A single arginine, long and positively charged, stands on a strand among the many valines, serines and glycines of this site on protein ApaG from Shewanella pealeana. The binder is a helical minibinder of 80 residues.

The target sequence: MNQLAASVSVDVQTAYIETQSSPDEDKYLFSYTITISNLSNEAITLKSRHWCITDADGRKSEVHGTGVVGETPTIKPNSSYEYTSGTVLETPLGVMEGSYTMVDSDGNEFEAPISAFRLSIPGLLH

The starting binder: DETRERFREVLRELQGLIKEMFKDDPESFRRLSGIAKDLIENPNVTHQQIFYLMLDILEKVPDEHKSEMFKVLKEFHKLF

A model of the two together, with the target as the first chain:
């Protein structure tokens, strides 16, 4: 098992973007801000992302892409990388989960999992 | 660099969409086109700046174009 996966912390904050959403057309816009922390003693480089997005009707979609926000950052030991992106759901609630493909200082690839997090309009998560 | 050129390609596409979607709203056209031009000329343009321009477009876009603009935004997030 690659010990580096356990040393990568992924923190997510989400927001519903009410003013630019269109609920009458079943369009719900969310942002998510992700902080990736490298808790290991070696540099790691983010190469790609994989998302699985499930809406409230159980419909699933996937995203595979090089980097994040047009970047393939190298995260130094005990450092963090933060970015914000967004997605559009056709329901007022959904779940995102996935992984990053990372490369360690020796050039070996490993997966850093992203625990499932909710995207929800206000008032559904009392 | 290559990422910044890809961002500028998106911005040029957005300029065309702004022209089409706001042909009957000169005030919004001038304002949004100005923002897009400023971003194209910015050598350090970011994903977040483009994302916020798309939000500004969505705020003012006529209803008949909203679905198209949501598709553009969704595709942008898939690519980047």
């Amino acid at each position: 098992m690659n010990q580096l996966a356990a040393s990568v912390s992924v923190d997510v904050q989400t927001a519903y973007i009410e003013t630019q959403s269109s609920p009458d057309e079943d369009k719900y816009l969310f942002s998510y801000t992700i902080t990736i922390s490298n808790l290991s003693n070696e540099a790691i480089t983010l190469k790609s992302r994989h998302w699985c997005i499930t809406d409230a009707d159980g419909r699933k979609s996937e995203v595979h892409g090089t980097g994040v926000v047009g970047e393939t950052p190298t995260i130094k030991p005990n450092s963090s990388y933060e970015y914000t992106s967004g997605t559009v759901l056709e329901t007022p609630l959904g779940v995102m989960e996935g992984s990053y493909t990372m490369v360690d200082s020796d050039g070996n690839e490993f997966e850093a999992p992203i625990s499932a997090f909710r995207l929800s309009i206000p008032g559904l998560l009392h | 660099d290559e990422t910044r050129e890809r961002f500028r390609e998106v911005l040029r596409e957005l300029q065309g969409l702004i022209k089409e979607m706001f042909k009957d709203d000169p005030e919004s056209f001038r304002r949004l086109s100005g923002i897009a031009k400023d971003l194209i000329e910015n050598p350090n343009v970011t994903h977040q700046q483009i994302f916020y321009l798309m939000l500004d477009i969505l705020e003012k876009v006529p209803d008949e174009h909203k679905s198209e603009m949501f598709k553009v935004l969704k595709e942008f997030h898939k690519l980047f």

All structures here are computed, and every effect comes from a calculated assessment of the interface, not from a measurement. Each mutant is made from, and compared with, the best design so far, called the reference.

## Histidine 47 to phenylalanine

What happens when histidine 47, in the binder's third helix, becomes phenylalanine? Predicted binding is essentially unchanged, and the starting design remains the reference. Either ring rests against the target's Val69 and Ser85. Binder Gln48 gains a hydrogen bond to the backbone of target Thr84, without evident benefit.

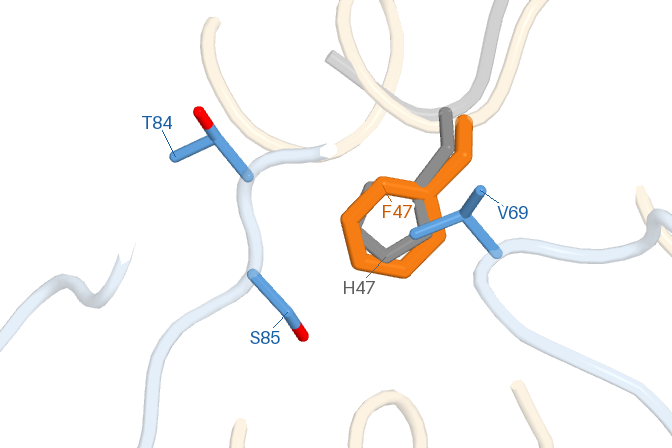
Histidine 47 to phenylalanine, with the old side chain in gray, the new one in orange, and target Val69, Thr84 and Ser85 in blue. These views use one predicted model apiece and draw its polar contacts as dashes; the text counts only contacts that most of the models share.

## Phenylalanine 80 to glutamine

Can glutamine replace phenylalanine 80, the binder's last residue? The mutant ranks far lower and is dropped. Phe80 lies just past the fourth helix, its backbone hydrogen-bonded to that of target Val69. With glutamine, the binder cannot be placed reliably. Glutamine has the same backbone atoms, so the ring probably helps to hold this end in position.

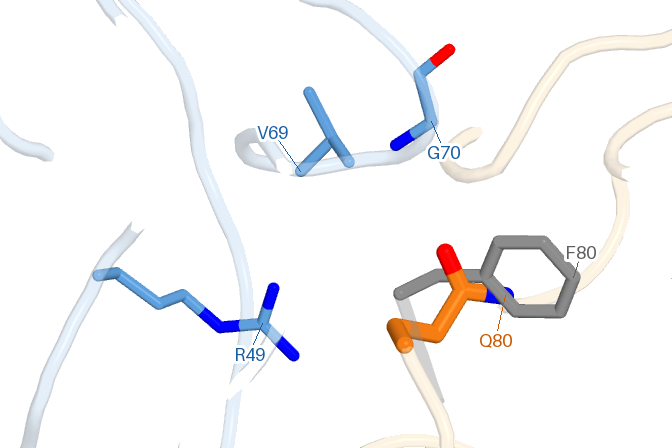
Phenylalanine 80 to glutamine, beside target Arg49, Val69 and Gly70.

## Phenylalanine 80 to leucine

How does phenylalanine 80 to leucine fare, given that both are hydrophobic? The calculation strongly disfavors it, and Phe80 stays. The reference has its backbone link to target Val69, whereas the mutant yields no dependable model of the complex. Hydrophobic character alone appears insufficient here.

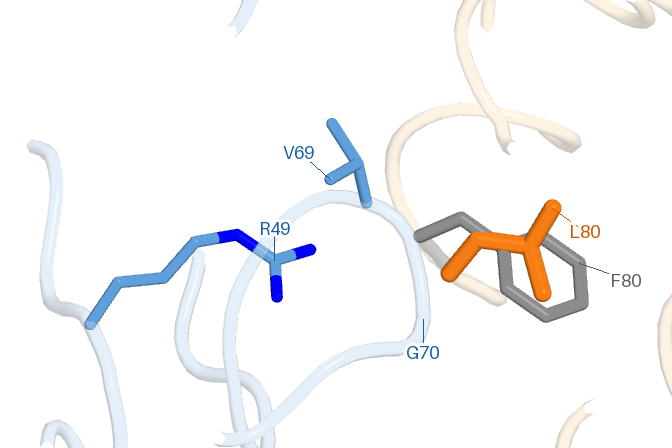
Phenylalanine 80 to leucine, with target Arg49, Val69 and Gly70.

## Phenylalanine 80 to serine

What if the side chain shrinks, from phenylalanine 80 to serine? Predicted binding is reduced, and the edit is set aside. The binder's placement is again uncertain, leaving the fate of the bond to target Val69 unknown. The contacts do not explain why serine costs less than glutamine or leucine.

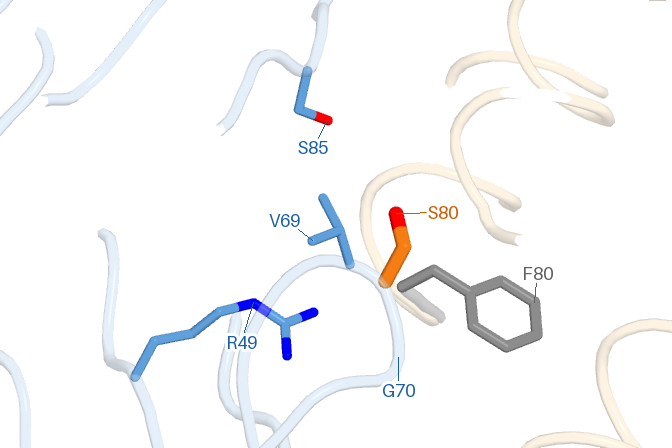
Phenylalanine 80 to serine, near target Arg49, Val69, Gly70 and Ser85.

## Leucine 55 to tyrosine

Does leucine 55 to tyrosine, in the third helix, make a difference? The two designs rank about equally, so leucine is retained. Tyrosine preserves both the packing and the backbone hydrogen bond with target Gln20, and also reaches target Leu29. Elsewhere, binder His47 trades its contact with target Ser85 for a bond to the Thr84 backbone, while binder Phe51 and Lys66 meet target Ser85 and Glu25, respectively. Added contacts need not add up to an advantage.

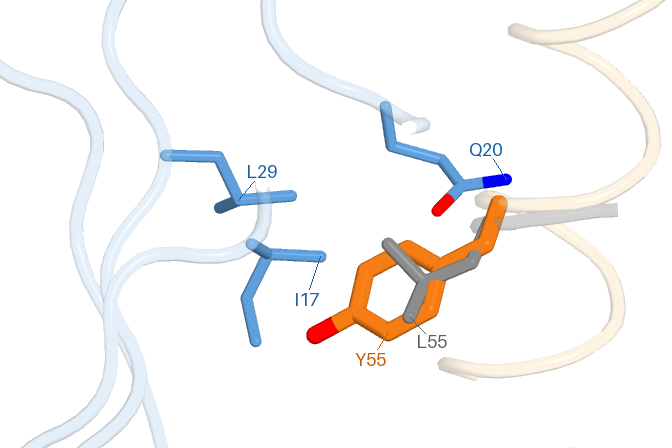
Leucine 55 to tyrosine, with target Ile17, Gln20 and Leu29.

## Phenylalanine 70 to tryptophan

What does phenylalanine 70 to tryptophan do in the fourth helix? This mutant is expected to be a weaker binder and is not kept. Phe70 nestles among the target's Ser21, Ser22, Lys27 and Val88, but with tryptophan no trustworthy arrangement emerges. The double ring may be too bulky for this spot between loop and strand.

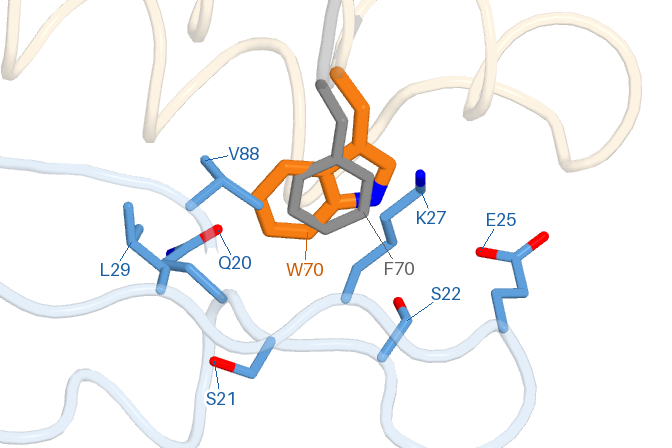
Phenylalanine 70 to tryptophan, among target Gln20, Ser21, Ser22, Glu25, Lys27, Leu29 and Val88.

## Leucine 58 to methionine

Does a more flexible side chain, leucine 58 to methionine, matter in the third helix? The calculation has no real preference, and the reference stands. Both residues lean on target Gln20. Binder Lys78 picks up a contact with target Val63, while binder Leu55 loses its packing against Gln20 and binder His77 its backbone bond to target Arg49. These shifts may offset one another.

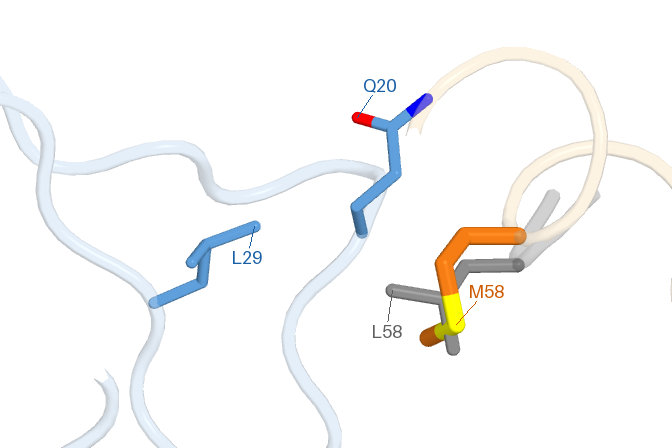
Leucine 58 to methionine, next to target Gln20 and Leu29.

## Lysine 78 to aspartate

What follows from reversing a charge in the fourth helix, lysine 78 to aspartate? Predicted binding is improved, and this mutant becomes the reference. The binder's backbone still hydrogen-bonds to target Arg49, and aspartate also touches target Val63. Electrostatics offers a plausible reason: a positive side chain near the arginine has given way to a negative one.

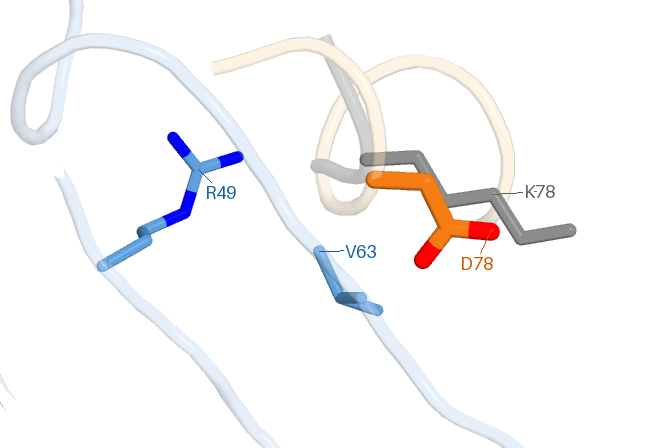
Lysine 78 to aspartate, with target Arg49 and Val63.

## Leucine 73 to isoleucine

How does the fourth helix take a change of shape, leucine 73 to isoleucine? The mutant ranks far higher, and Ile73 joins Asp78 in the reference. Leucine lies against target Leu29, whereas isoleucine lies against target Val88, and binder Phe51 now reaches target Ile17. Isoleucine has the same atoms but branches closer to the backbone, which may let the hydrophobic surfaces settle together more closely.

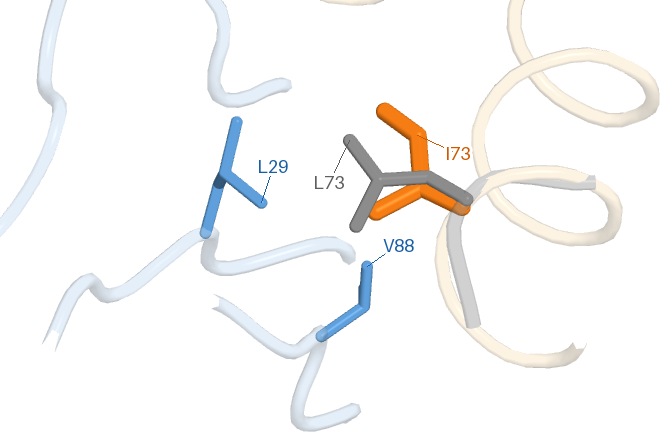
Leucine 73 to isoleucine, shown with target Leu29 and Val88.

## Phenylalanine 80 to tyrosine

Does the binder's tip accept an added hydroxyl, phenylalanine 80 to tyrosine? The edit is disfavored by the calculation and goes no further. The backbone bond to target Val69 survives, consistent with an aromatic ring steadying this end. However, binder Phe51 and Leu55 lose their packing against target Ile17 and Gln20, respectively, so accommodating the hydroxyl may disturb the seating of the third helix.

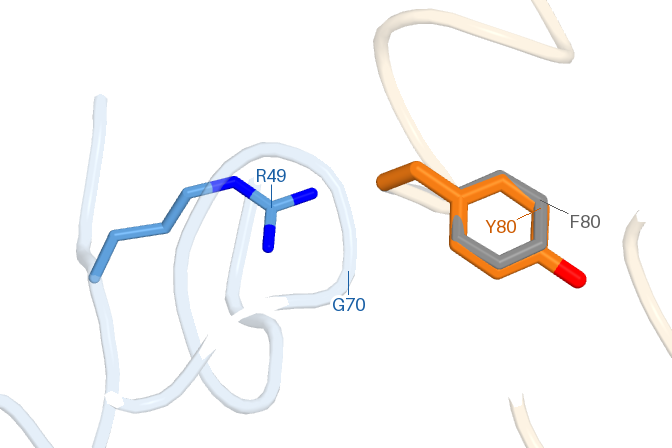
Phenylalanine 80 to tyrosine, beside target Arg49 and Gly70.

## Phenylalanine 70 to tyrosine

And what of the same addition in the fourth helix, phenylalanine 70 to tyrosine? The result is expected to be a stronger binder and is adopted as the reference. The ring stays against target Ser21, Ser22, Lys27 and Val88. Packing against target Gln20 gives way to a hydrogen bond with its backbone, and tyrosine also bonds to target Ser22 at both backbone and side chain. A hydroxyl seems compatible with this polar edge, though how much the bonds contribute is uncertain.

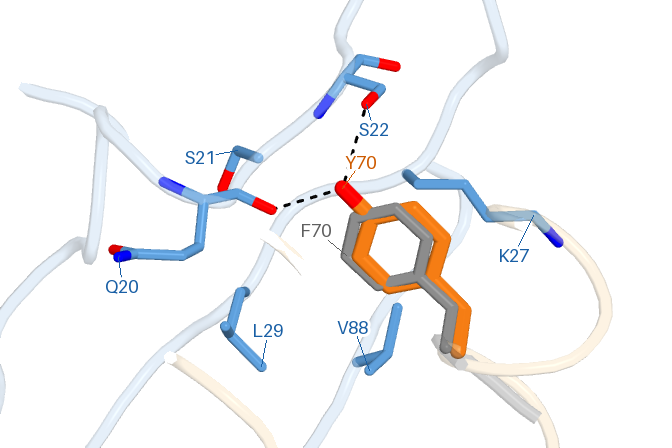
Phenylalanine 70 to tyrosine, among target Gln20, Ser21, Ser22, Lys27, Leu29 and Val88.

## Histidine 47 to phenylalanine, revisited

How does histidine 47 to phenylalanine behave in the updated reference? This time it ranks lower, so histidine remains. Phenylalanine keeps the contact with target Val69 and adds a bond between their backbones, but leaves target Ser85, and the binder shifts. Binder Arg4 and Phe7 replace Thr3 at target Gly70, and binder Thr46 meets target Glu71.

Meanwhile, binder Phe51 parts from target Ile17, and binder Tyr70 loses its bond to the side chain of target Ser22. Both contacts arrived with the accepted edits, which may be why a once neutral change now has a cost.

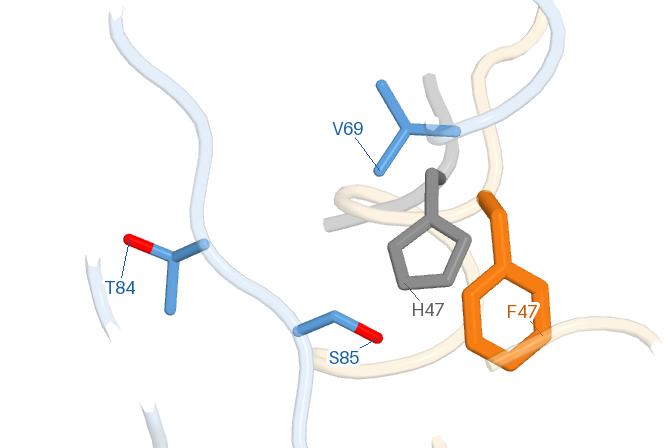
Histidine 47 to phenylalanine, near target Val69, Thr84 and Ser85.

## Phenylalanine 80 to glutamate

Does a negative side chain suit the binder's end, as in phenylalanine 80 to glutamate? Predicted binding is sharply reduced, and the mutant is discarded. The complex becomes too uncertain to show whether the bond to target Val69 persists. Any attraction to target Arg49 apparently cannot make up for the missing ring.

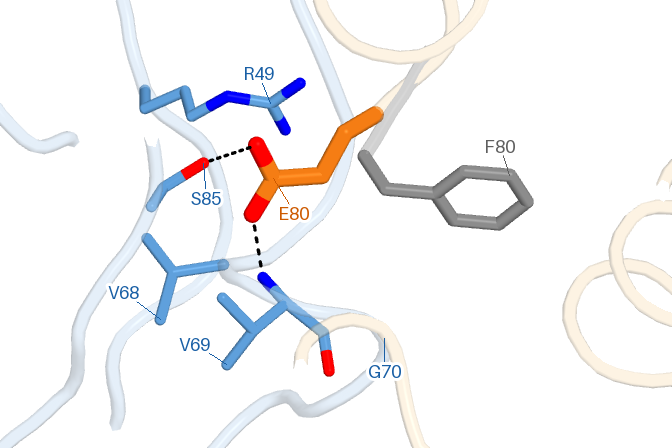
Phenylalanine 80 to glutamate, with target Arg49, Val68, Val69, Gly70 and Ser85.

## Phenylalanine 80 to leucine, revisited

What does phenylalanine 80 to leucine do alongside the accepted edits? Once more it ranks far lower and is rejected. In place of a complex linked to the backbone of target Val69, there is no reliable placement. The gains elsewhere do not seem to relieve the dependence on this ring.

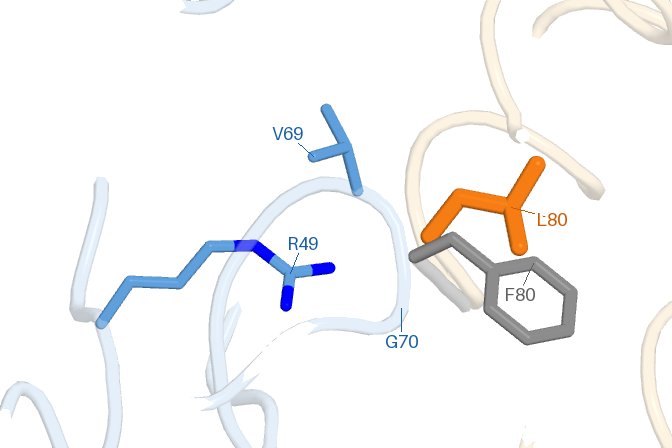
Phenylalanine 80 to leucine, next to target Arg49, Val69 and Gly70.

## Phenylalanine 80 to tryptophan

Is there room for phenylalanine 80 to tryptophan? Predicted binding stays about level, and the reference keeps Phe80. Tryptophan maintains the backbone bond to target Val69 and rests on target Gly70, although binder His77 loses its backbone bond to target Arg49. Of the residues tried here, only the aromatic ones give a well-defined complex, perhaps because a flat ring suits the surface around a glycine.

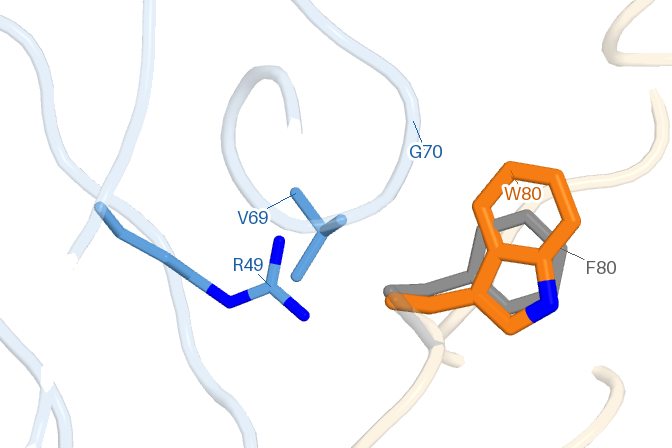
Phenylalanine 80 to tryptophan, beside target Arg49, Val69 and Gly70.

## Leucine 79 to asparagine

What comes of leucine 79 to asparagine, at the end of the fourth helix? The calculation slightly favors it, and it enters the reference. Both residues only graze target Arg49, so the contacts do not account for the small gain. Asparagine is common at helix ends and may simply suit the location.

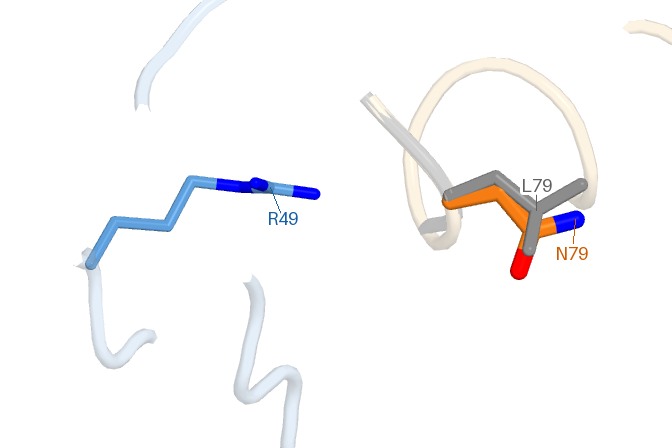
Leucine 79 to asparagine, with target Arg49.

## Tyrosine 70 to phenylalanine

What happens if an earlier edit is undone, tyrosine 70 to phenylalanine? The mutant ranks about the same, and Tyr70 stays in place. The hydrogen bonds to target Gln20 and Ser22 disappear, while the ring still contacts both, along with Ser21, Lys27 and Val88. This suggests that the ring's fit does most of the work and that the hydroxyl's earlier advantage is not a dependable one.

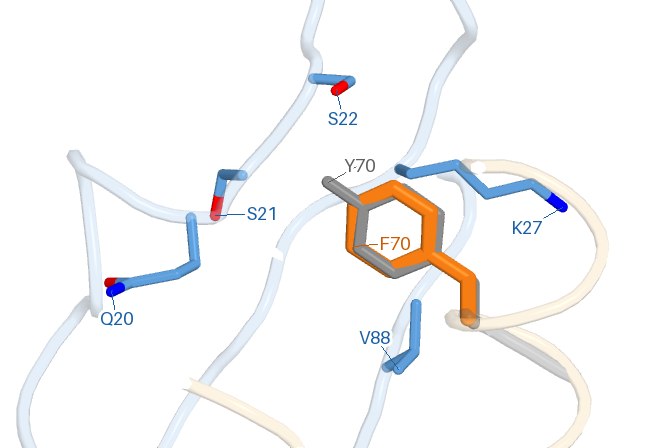
Tyrosine 70 to phenylalanine, among target Gln20, Ser21, Ser22, Lys27 and Val88.

## Aspartate 78 to arginine

How does the binder respond to aspartate 78 to arginine? A weaker binder is expected, so aspartate is kept. The backbone bond to target Arg49 holds, but the contact with target Val63 is exchanged for a hydrogen bond to the backbone of target Glu62. Lysine and arginine both trail aspartate, as repulsion from Arg49 would imply, though packing against Val63 may also matter.

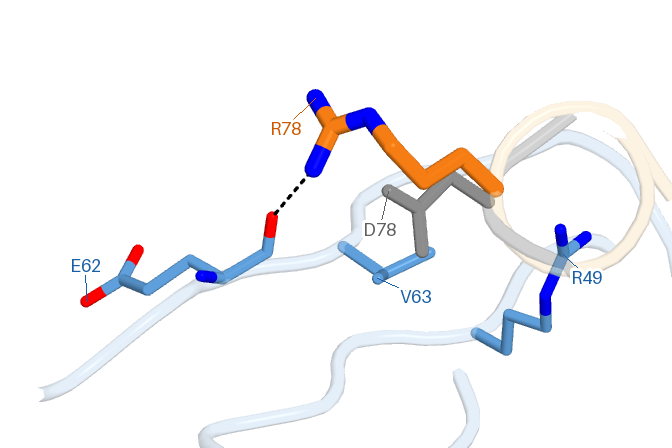
Aspartate 78 to arginine, near target Arg49, Glu62 and Val63.

## Histidine 77 to serine

What is the effect of histidine 77 to serine, in the fourth helix? It is heavily disfavored by the calculation and is not carried forward. His77 hydrogen-bonds to target Tyr32, sits against Tyr32, Gly86 and Thr87, and bonds through its backbone to target Arg49. Serine offers only a bond to the Gly86 backbone, and binder Phe51 loses its own contact with that glycine. Serine is probably too short to fill the space or reach Tyr32.

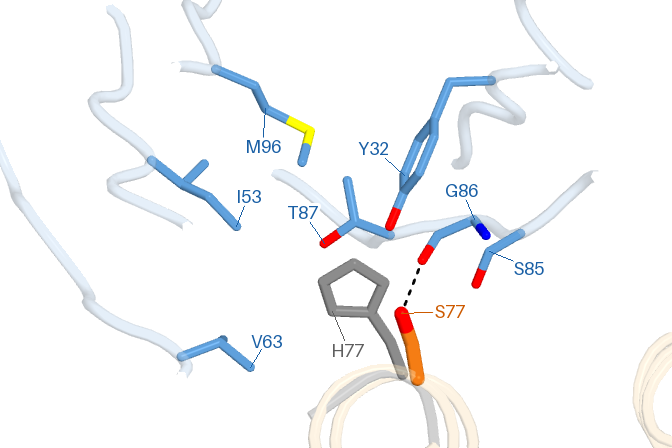
Histidine 77 to serine, with target Tyr32, Ile53, Val63, Ser85, Gly86, Thr87 and Met96.

## What the predictions favor

The best design combines lysine 78 to aspartate, leucine 73 to isoleucine, phenylalanine 70 to tyrosine and leucine 79 to asparagine. It ranks far higher than the start, and its interface is predicted with confidence.

Its sequence: DETRERFREVLRELQGLIKEMFKDDPESFRRLSGIAKDLIENPNVTHQQIFYLMLDILEKVPDEHKSEMYKVIKEFHDNF

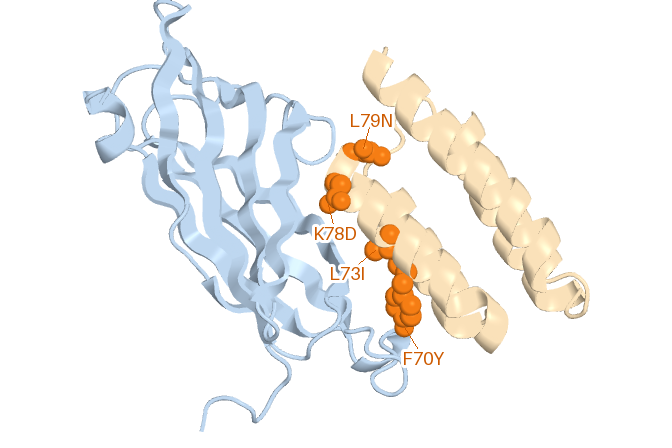
The whole final complex, with the target in pale blue, the binder in pale orange and the side chains that differ from the start as orange spheres.

Against ApaG, the modelled interface depends chiefly on the binder's fourth helix and the residue just beyond it. The predictions favor isoleucine at 73 against target Val88, histidine at 77 against target Tyr32, and aspartate at 78 near target Arg49. They prefer tyrosine or phenylalanine at 70, beside target Ser21 and Ser22, and phenylalanine or tryptophan at 80, where the backbone pairs with target Val69. Asparagine at 79 adds a little. In the third helix, His47 and Phe51 supply further packing, while positions 55 and 58 tolerate the alternatives tried beside target Gln20.

The predictions argue most strongly against removing the ring at binder position 77 or 80. They also disfavor tyrosine at 80, tryptophan at 70, a positive charge at 78 and, once the fourth helix is refitted, phenylalanine at 47.